The target is a DUF3617 domain-containing protein from Sphingomonas.

Target sequence: MRATIVLAATALALAGCQSAAEKHAAETGEIDVTNAKTDEVTGLIKAASAKTAVQPGLWKATLTIDAVDVGPGADNARQLEIAKGLERDATECRTAEQLKPFDIDRLEKAAGECTFIRYVAKGGKVDARIQCSKPNAPVTTIEIAGTTGATGFDVTTQNTTGVAGRPGYSLVKMRSTGSRVGECPVQAKG

Starting minibinder sequence: MKKLDFDDLDDFDEFDDITFEDLKKLVDNSLTSGGIEIELLFAFMLNAFLRRRRKKEDEDEEDED

Modelled complex:
């Protein structure tokens, strides 16, 4: 057996393993990766989306801001009160066009190059830790954990920039919930 | 009222121009669009907005000395 032929088959198997991970995600909605790049995770999330997407319909959704810490010496209670002005509790129609595949590439434009230290989505649960950085900027760590499903979600997100006890540290913690409560109202053709 | 779009964010690697009203629009998009992408982006943008507020407050205190 020639080593060149074996190496070519091994290379196809490695490329097939990446495609196999996308096939698994498409078939099951499950993702379980570590130290992955954004384009790999984007592909997996898109492949999983049919199994993990929320169902169109009438949804009751909330966003709460649970914590803000912009470092010692700041009025963190006031910063939290300002951020709580963004809290929502709304019932809105979610159409199939509004439910699109996850596209994390836009996060990198805002936050810099990202590494998914962990991204686990299975059994109706999500658990992710993402680190992003730009040159000469503090590292940002984003953690999301909770439950997801076609008719409901309850997730907590924490964004931390910098290191606790150091200048430039900040933290925001929030929670998003939602549940499908019915069908969207029938709309007359406009 | 400004509609926040991801393409608009291509020009803002720094978030000095993001306002509280922009964050409100992003929340509205998050609640109607769903998905983890918008949640991660919103959490990052809110954190950056609050850091900028802290920096501005620190600078104002120094100027008053």
């Amino acid at each position: 057996m020639r080593a060149t032929i074996v190496l070519a088959a091994t290379a196809l198997a490695l490329a097939g393993c990446q495609s196999a991970a996308e096939k698994h995600a498409a078939e099951t909605g499950e993702i379980d990766v570590t130290n992955a790049k954004t384009d790999e995770v984007t592909g997996l999330i898109k492949a999983a989306s049919a199994k993990t997407a929320v169902q169109p319909g009438l949804w009751k959704a909330t966003l709460t801001i649970d914590a803000v810490d912009v470092g010692p010496g700041a009025d963190n209670a006031r910063q939290l009160e300002i951020a709580k002005g963004l809290e929502r509790d709304a019932t809105e129609c979610r159409t199939a066009e509004q439910l699109k595949p996850f596209d994390i590439d836009r996060l990198e434009k805002a936050a810099g190059e990202c590494t998914f230290i962990r991204y686990v989505a299975k059994g109706g649960k999500v658990d992710a830790r993402i680190q992003c950085s730009k040159p000469n900027a503090p590292v940002t760590t984003i953690e999301i954990a909770g439950t997801t499903g076609a008719t409901g979600f309850d997730v907590t997100t924490q964004n931390t920039t910098g290191v606790a006890g150091r200048p430039g540290y900040s933290l925001v913690k929030m929670r998003s919930t939602g549940s499908r409560v019915g069908e969207c109202p029938v709309q007359a053709k406009g | 009222m400004k509609k926040l779009d991801f393409d608009d964010l291509d020009d803002f690697d720094e978030f000095d121009d993001i306002t509280f009203e922009d964050l409100k629009k992003l929340v509205d998009n998050s609640l109607t669009s769903g998905g983890i992408e918008i949640e991660l982006l919103f959490a990052f943008m809110l954190n950056a907005f609050l850091r900028r507020r802290r920096k501005k407050e620190d600078e104002d205190e120094e100027d008053e000395d």

All structures and binding outcomes described here were predicted by computation, and none was measured.

The first mutant combined the binder swaps F20L and E37K and came out level with the starting design in the prediction. In helix 1, leucine still reached target I82 and L86, though no longer G85. In helix 2, lysine gave up target I104 but stayed against F102 and hydrogen-bonded to the backbone of K100. These losses and gains may have offset each other. The start remained the parent sequence, the best design so far.

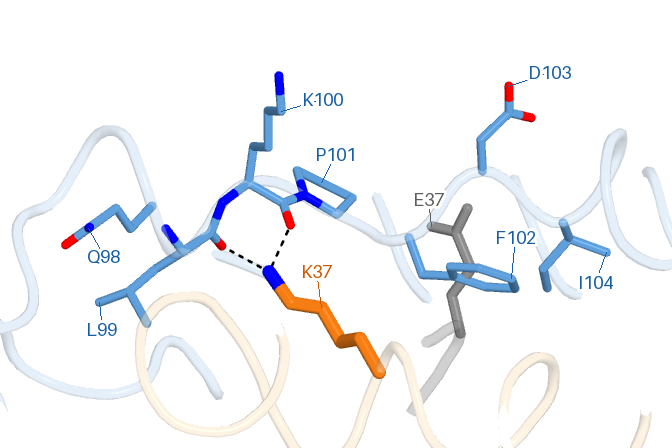
Binder swap E37K near target K100, F102 and I104, with the old side chain gray, the new one orange and target residues blue. Only one of the repeated predictions is pictured each time, with dashes for its possible hydrogen bonds; the discussion ignores those that don't recur across predictions.

F6M with R53W was computed to be unfavorable and was dropped. In the binder's opening loop, methionine lay against target F102 and touched R106 through a backbone hydrogen bond, where phenylalanine had leaned on R106. In helix 2, tryptophan removed a positive charge near target R78 and reached I82, but lost arginine's hydrogen bond to Q79. That bond may have mattered, although either swap could have been responsible.

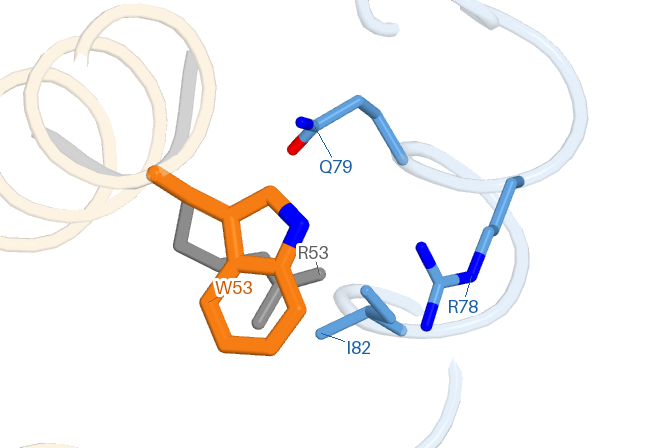
Binder swap R53W beside target R78, Q79 and I82.

N47G and D58E together came out ahead in the prediction and gave a new parent sequence. Binder N47, in helix 2, had hydrogen-bonded to target N159 and S170 and rested against V172, whereas glycine only grazed them. Position 58 made no lasting contact with either side chain. Binder R51 newly reached target Y169, so removing the asparagine perhaps let the helix settle better, but the contacts did not clearly explain the gain.

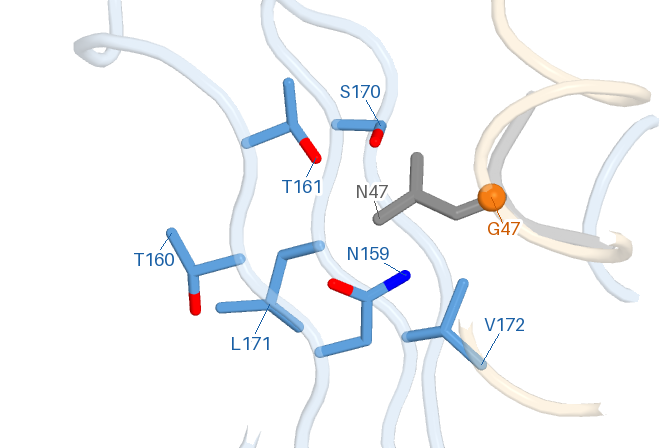
Binder swap N47G facing target N159, S170 and V172.

A43I with L46Q, both in helix 2, fell far behind in the prediction, and the parent sequence stayed. No reliable bound arrangement emerged, so the new contacts could not be read. Binder A43 had made a backbone hydrogen bond to target N159, and L46 had sat against target L86 and V172. A polar amide between those greasy side chains would plausibly be costly, but this mutant alone could not rule out crowding by isoleucine.

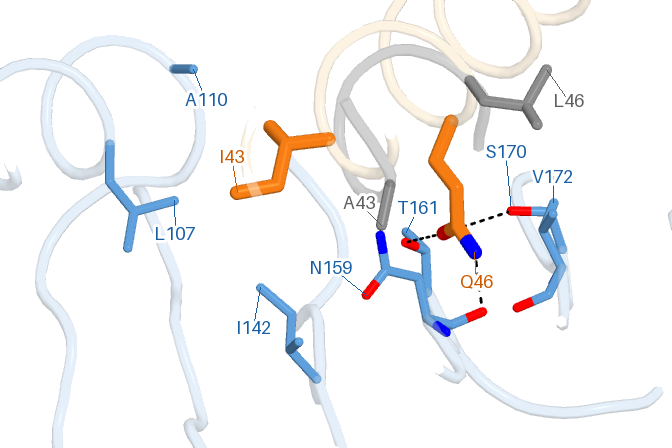
Binder swaps L46Q and A43I, with target residues including N159, S170 and V172.

F20Y, made alone, was predicted to be helpful and joined the parent sequence. Tyrosine kept the ring's contacts with target I82, G85 and L86 and added a hydrogen bond to the backbone of I82. Binder R53 also came to rest against that isoleucine, while a couple of contacts elsewhere lapsed. The likely lesson was that a hydroxyl can secure an already well-placed ring when a backbone partner lies within reach.

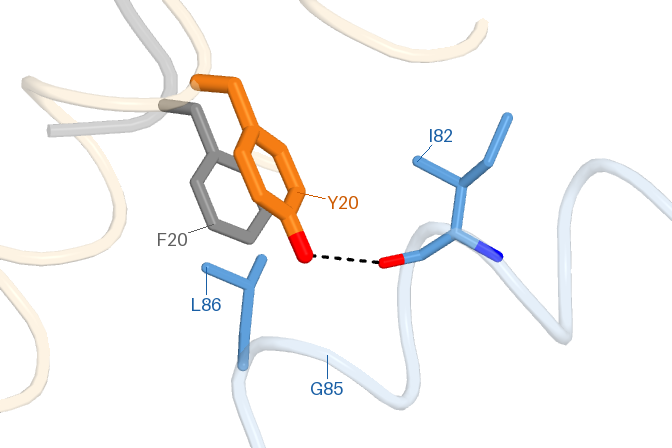
Binder swap F20Y against target I82, G85 and L86.

S33K with E58D made no appreciable difference to the prediction and was not kept. At the end of helix 1, serine and lysine alike only skimmed target R94, Q98 and L99. Neither acid at binder position 58 engaged the target steadily, which suggested that N47G had been the more important half of the earlier pair.

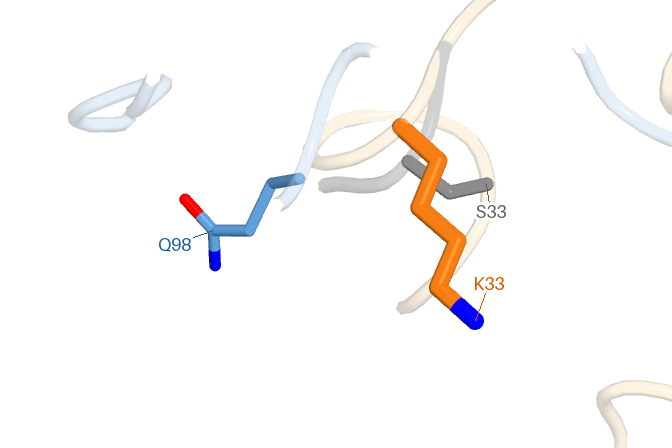
Binder swap S33K near target Q98.

The pair D10L and R53M was predicted to be harmful and was discarded. Leucine in the opening loop lost aspartate's salt bridge to target R106 and found no other partner. Methionine preserved arginine's nonpolar contact with target Q79 and I82, but not its hydrogen bond to Q79. Binder L50 also lost touch with Q79, and binder R54 lost a bond to the backbone of target V70, so this end of helix 2 may have loosened.

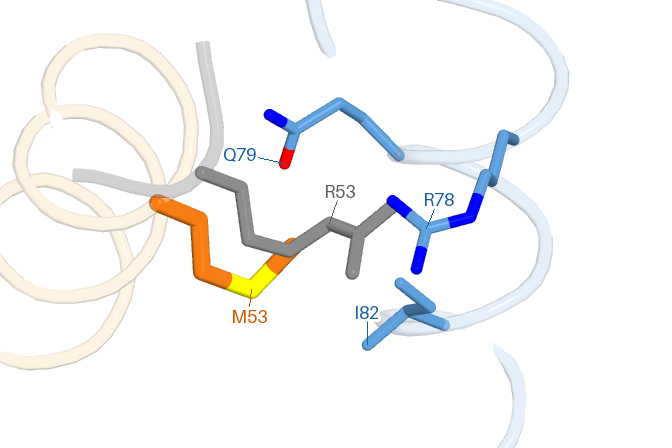
Binder swap R53M beside target R78, Q79 and I82.

D28E with G34Y also came out behind the parent sequence in the prediction. Binder D28, in helix 1, had formed a salt bridge with target R88, which the longer glutamate hardly reached. Keeping a charge thus did not guarantee keeping its geometry. In the loop between the helices, tyrosine leaned on target K100, where glycine had only brushed R94. The broken bridge or a less flexible turn could each have explained the decline.

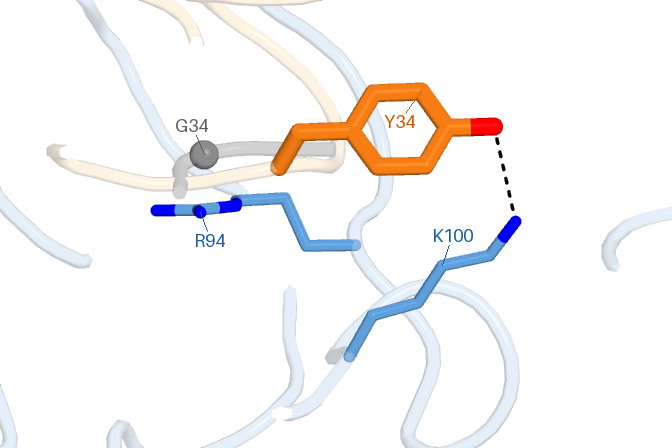
Binder swap G34Y near target R94 and K100.

Y20L and G34W were computed to be unfavorable together and were not retained. Leucine touched only target L86, giving up tyrosine's contacts with I82 and G85, including the hydrogen bond. Tryptophan reached a new patch at target T148, F153 and V155, and nearby binder residues gained contacts too. That extra hydrophobic surface apparently failed to repay the loss of tyrosine, of the loop glycine, or of both.

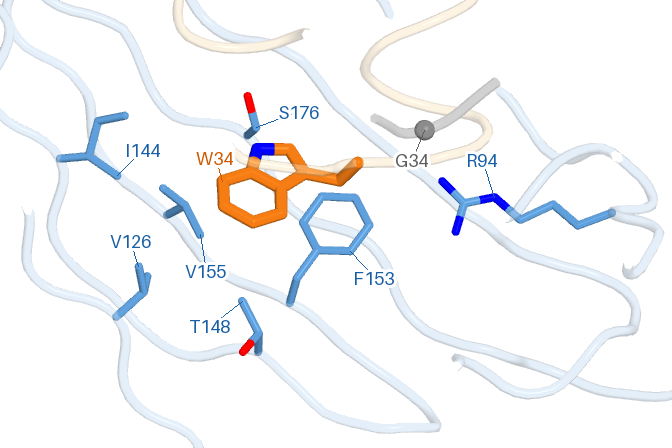
Binder swap G34W among target R94, T148, F153 and V155.

The single swap R53D came out behind in the prediction and was set aside. Aspartate turned a like-charge encounter with target R78 into a salt bridge and still hydrogen-bonded to Q79. However, the short side chain no longer lay along target Q79 and I82, and binder E57 now sat near the similarly negative target D75. Arginine's long stem was probably worth more here than matching the charge of its neighbor.

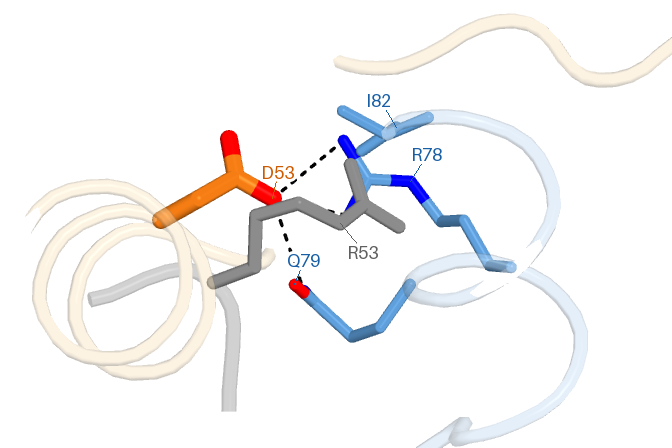
Binder swap R53D beside target R78, Q79 and I82.

A43V with R51L was predicted to be harmless but no better, leaving the parent sequence unchanged. Valine added target V172 to alanine's contacts with N159 and M174. Leucine lost arginine's hydrogen bonds to target T161 and S170, while staying against G168, Y169 and S170 and reaching V70. A gain at one position could have masked a loss at the other.

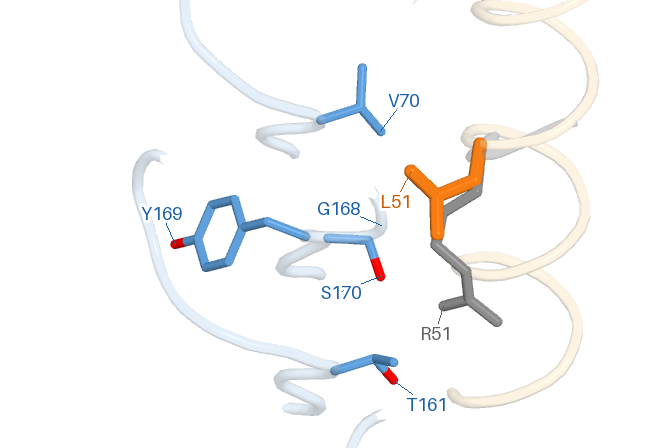
Binder swap R51L near target V70, T161, Y169 and S170.

On its own, K24F was computed to be unfavorable, so lysine stayed. This helix 1 residue had rested against target L86, and phenylalanine touched both L86 and R88. The contacts offered no clear reason for the setback, though a rigid ring may have suited the spot less well than a flexible, charged chain.

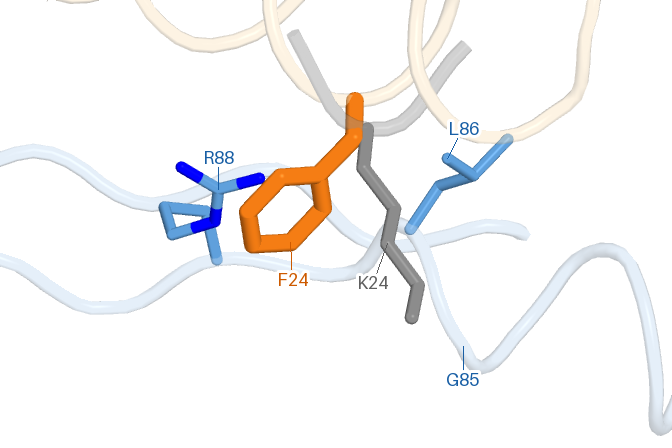
Binder swap K24F beside target G85, L86 and R88.

D10W with A43I came out ahead in the prediction and became the parent sequence. Tryptophan gave up the salt bridge to target R106 and made no steady contact. Isoleucine extended alanine's footprint from target N159 and M174 to T157, Q158 and V172, with a backbone hydrogen bond to N159, and binder L46 regained target L86. Better filling of this strand surface was the likelier source of the gain, although the swaps were not separated. Since isoleucine fitted here, L46Q became the main suspect in the earlier collapse.

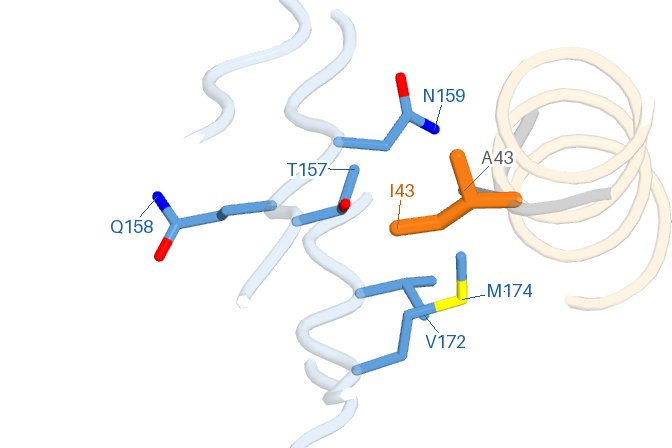
Binder swap A43I against target T157, Q158, N159, V172 and M174.

The prediction placed L40I with R53H behind the parent sequence, and both were dropped. In helix 2, isoleucine kept target L107 and I144 but traded I142 for I130, while binder I36, E37 and L41 lost contacts nearby. Histidine hydrogen-bonded to target Q79 without lying along it or I82. Either swap could have hurt, but no replacement for binder R53 had supplied both that bond and the nonpolar contact.

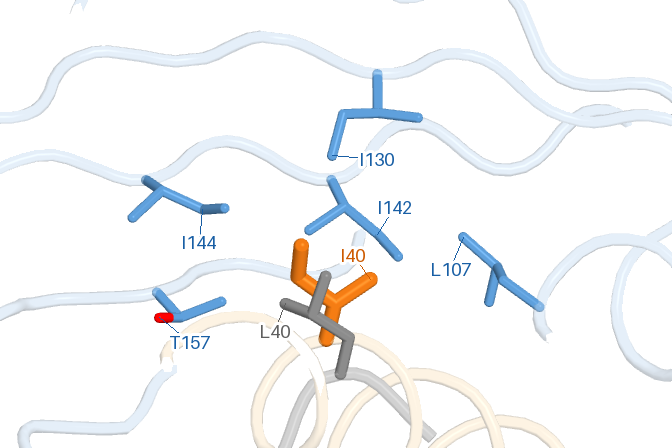
Binder swap L40I among target L107, I130, I142 and I144.

R54K, late in helix 2, was computed to be neutral and was not adopted. Like arginine, lysine lay against target V70 and A74 and hydrogen-bonded to the backbone of P72, and it also bonded to that of V70. This target loop seemed to accept either long, positively charged donor.

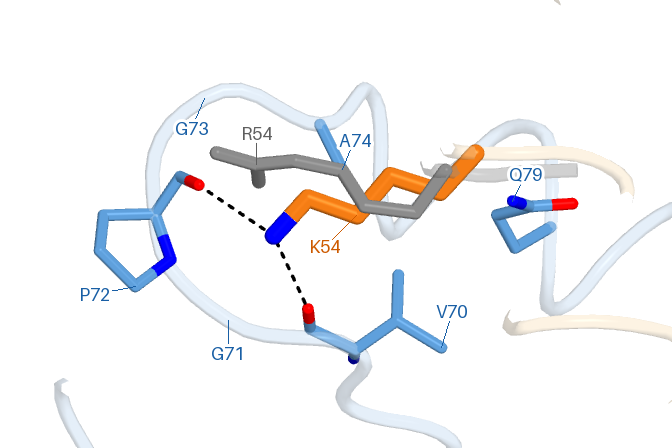
Binder swap R54K at the target loop containing V70, P72 and A74.

L31V combined with R54K likewise tied in the prediction, so the parent sequence stood. In helix 1, valine kept leucine's contact with target R88 but lost the backbone hydrogen bond to R94. Lysine again rested on target V70 and A74, this time bonding only to the V70 backbone. With R54K neutral alone, the smaller residue at position 31 appeared to be tolerated.

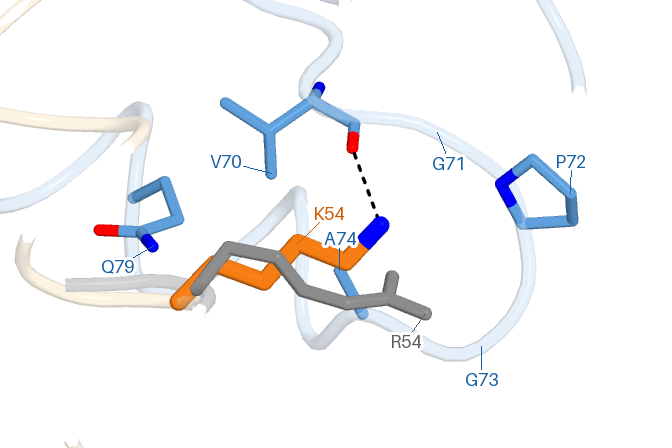
Binder swap R54K, in the mutant with L31V, near target V70, P72 and A74.

The best design overall carried D10W, F20Y, A43I, N47G and D58E. It came out far ahead of the start in the prediction, with a confidently modelled interface.

Final sequence: MKKLDFDDLWDFDEFDDITYEDLKKLVDNSLTSGGIEIELLFIFMLGAFLRRRRKKEEEDEEDED

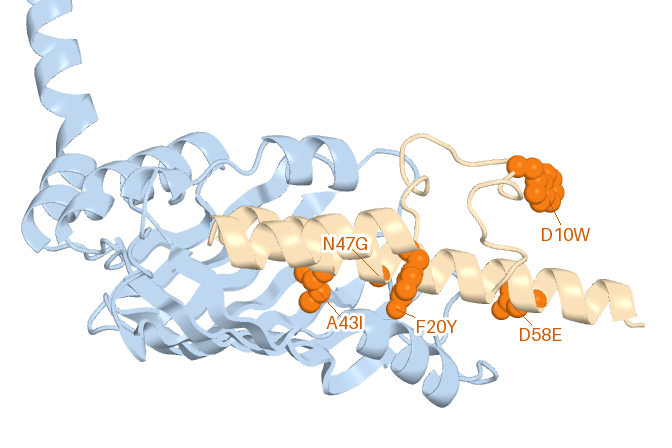
The final complex, with the target pale blue, the binder pale orange and side chains that differ from the start as orange spheres.

Overall, the predictions favored a hydrophobic face on binder helix 2. Binder L40 and F44 covered the target patch around L107, binder F42 and L46 met target L86, and binder I43 filled the surface around target N159, V172 and M174, with tiny glycine at binder position 47. Helix 1 did best with tyrosine at 20, bonding to the target I82 backbone, flexible lysine at 24, and aspartate at 28, paired with target R88. Toward the end of helix 2, the predictions favored arginine at 53 for target Q79 and I82, and accepted arginine or lysine at 54 for the target loop around P72. They argued against shortening binder residue 53 merely to match charge and against an aromatic ring at 24. Less certainly, because those swaps came in pairs, they also argued against a polar side chain at 46 and bulky rings in place of binder G34.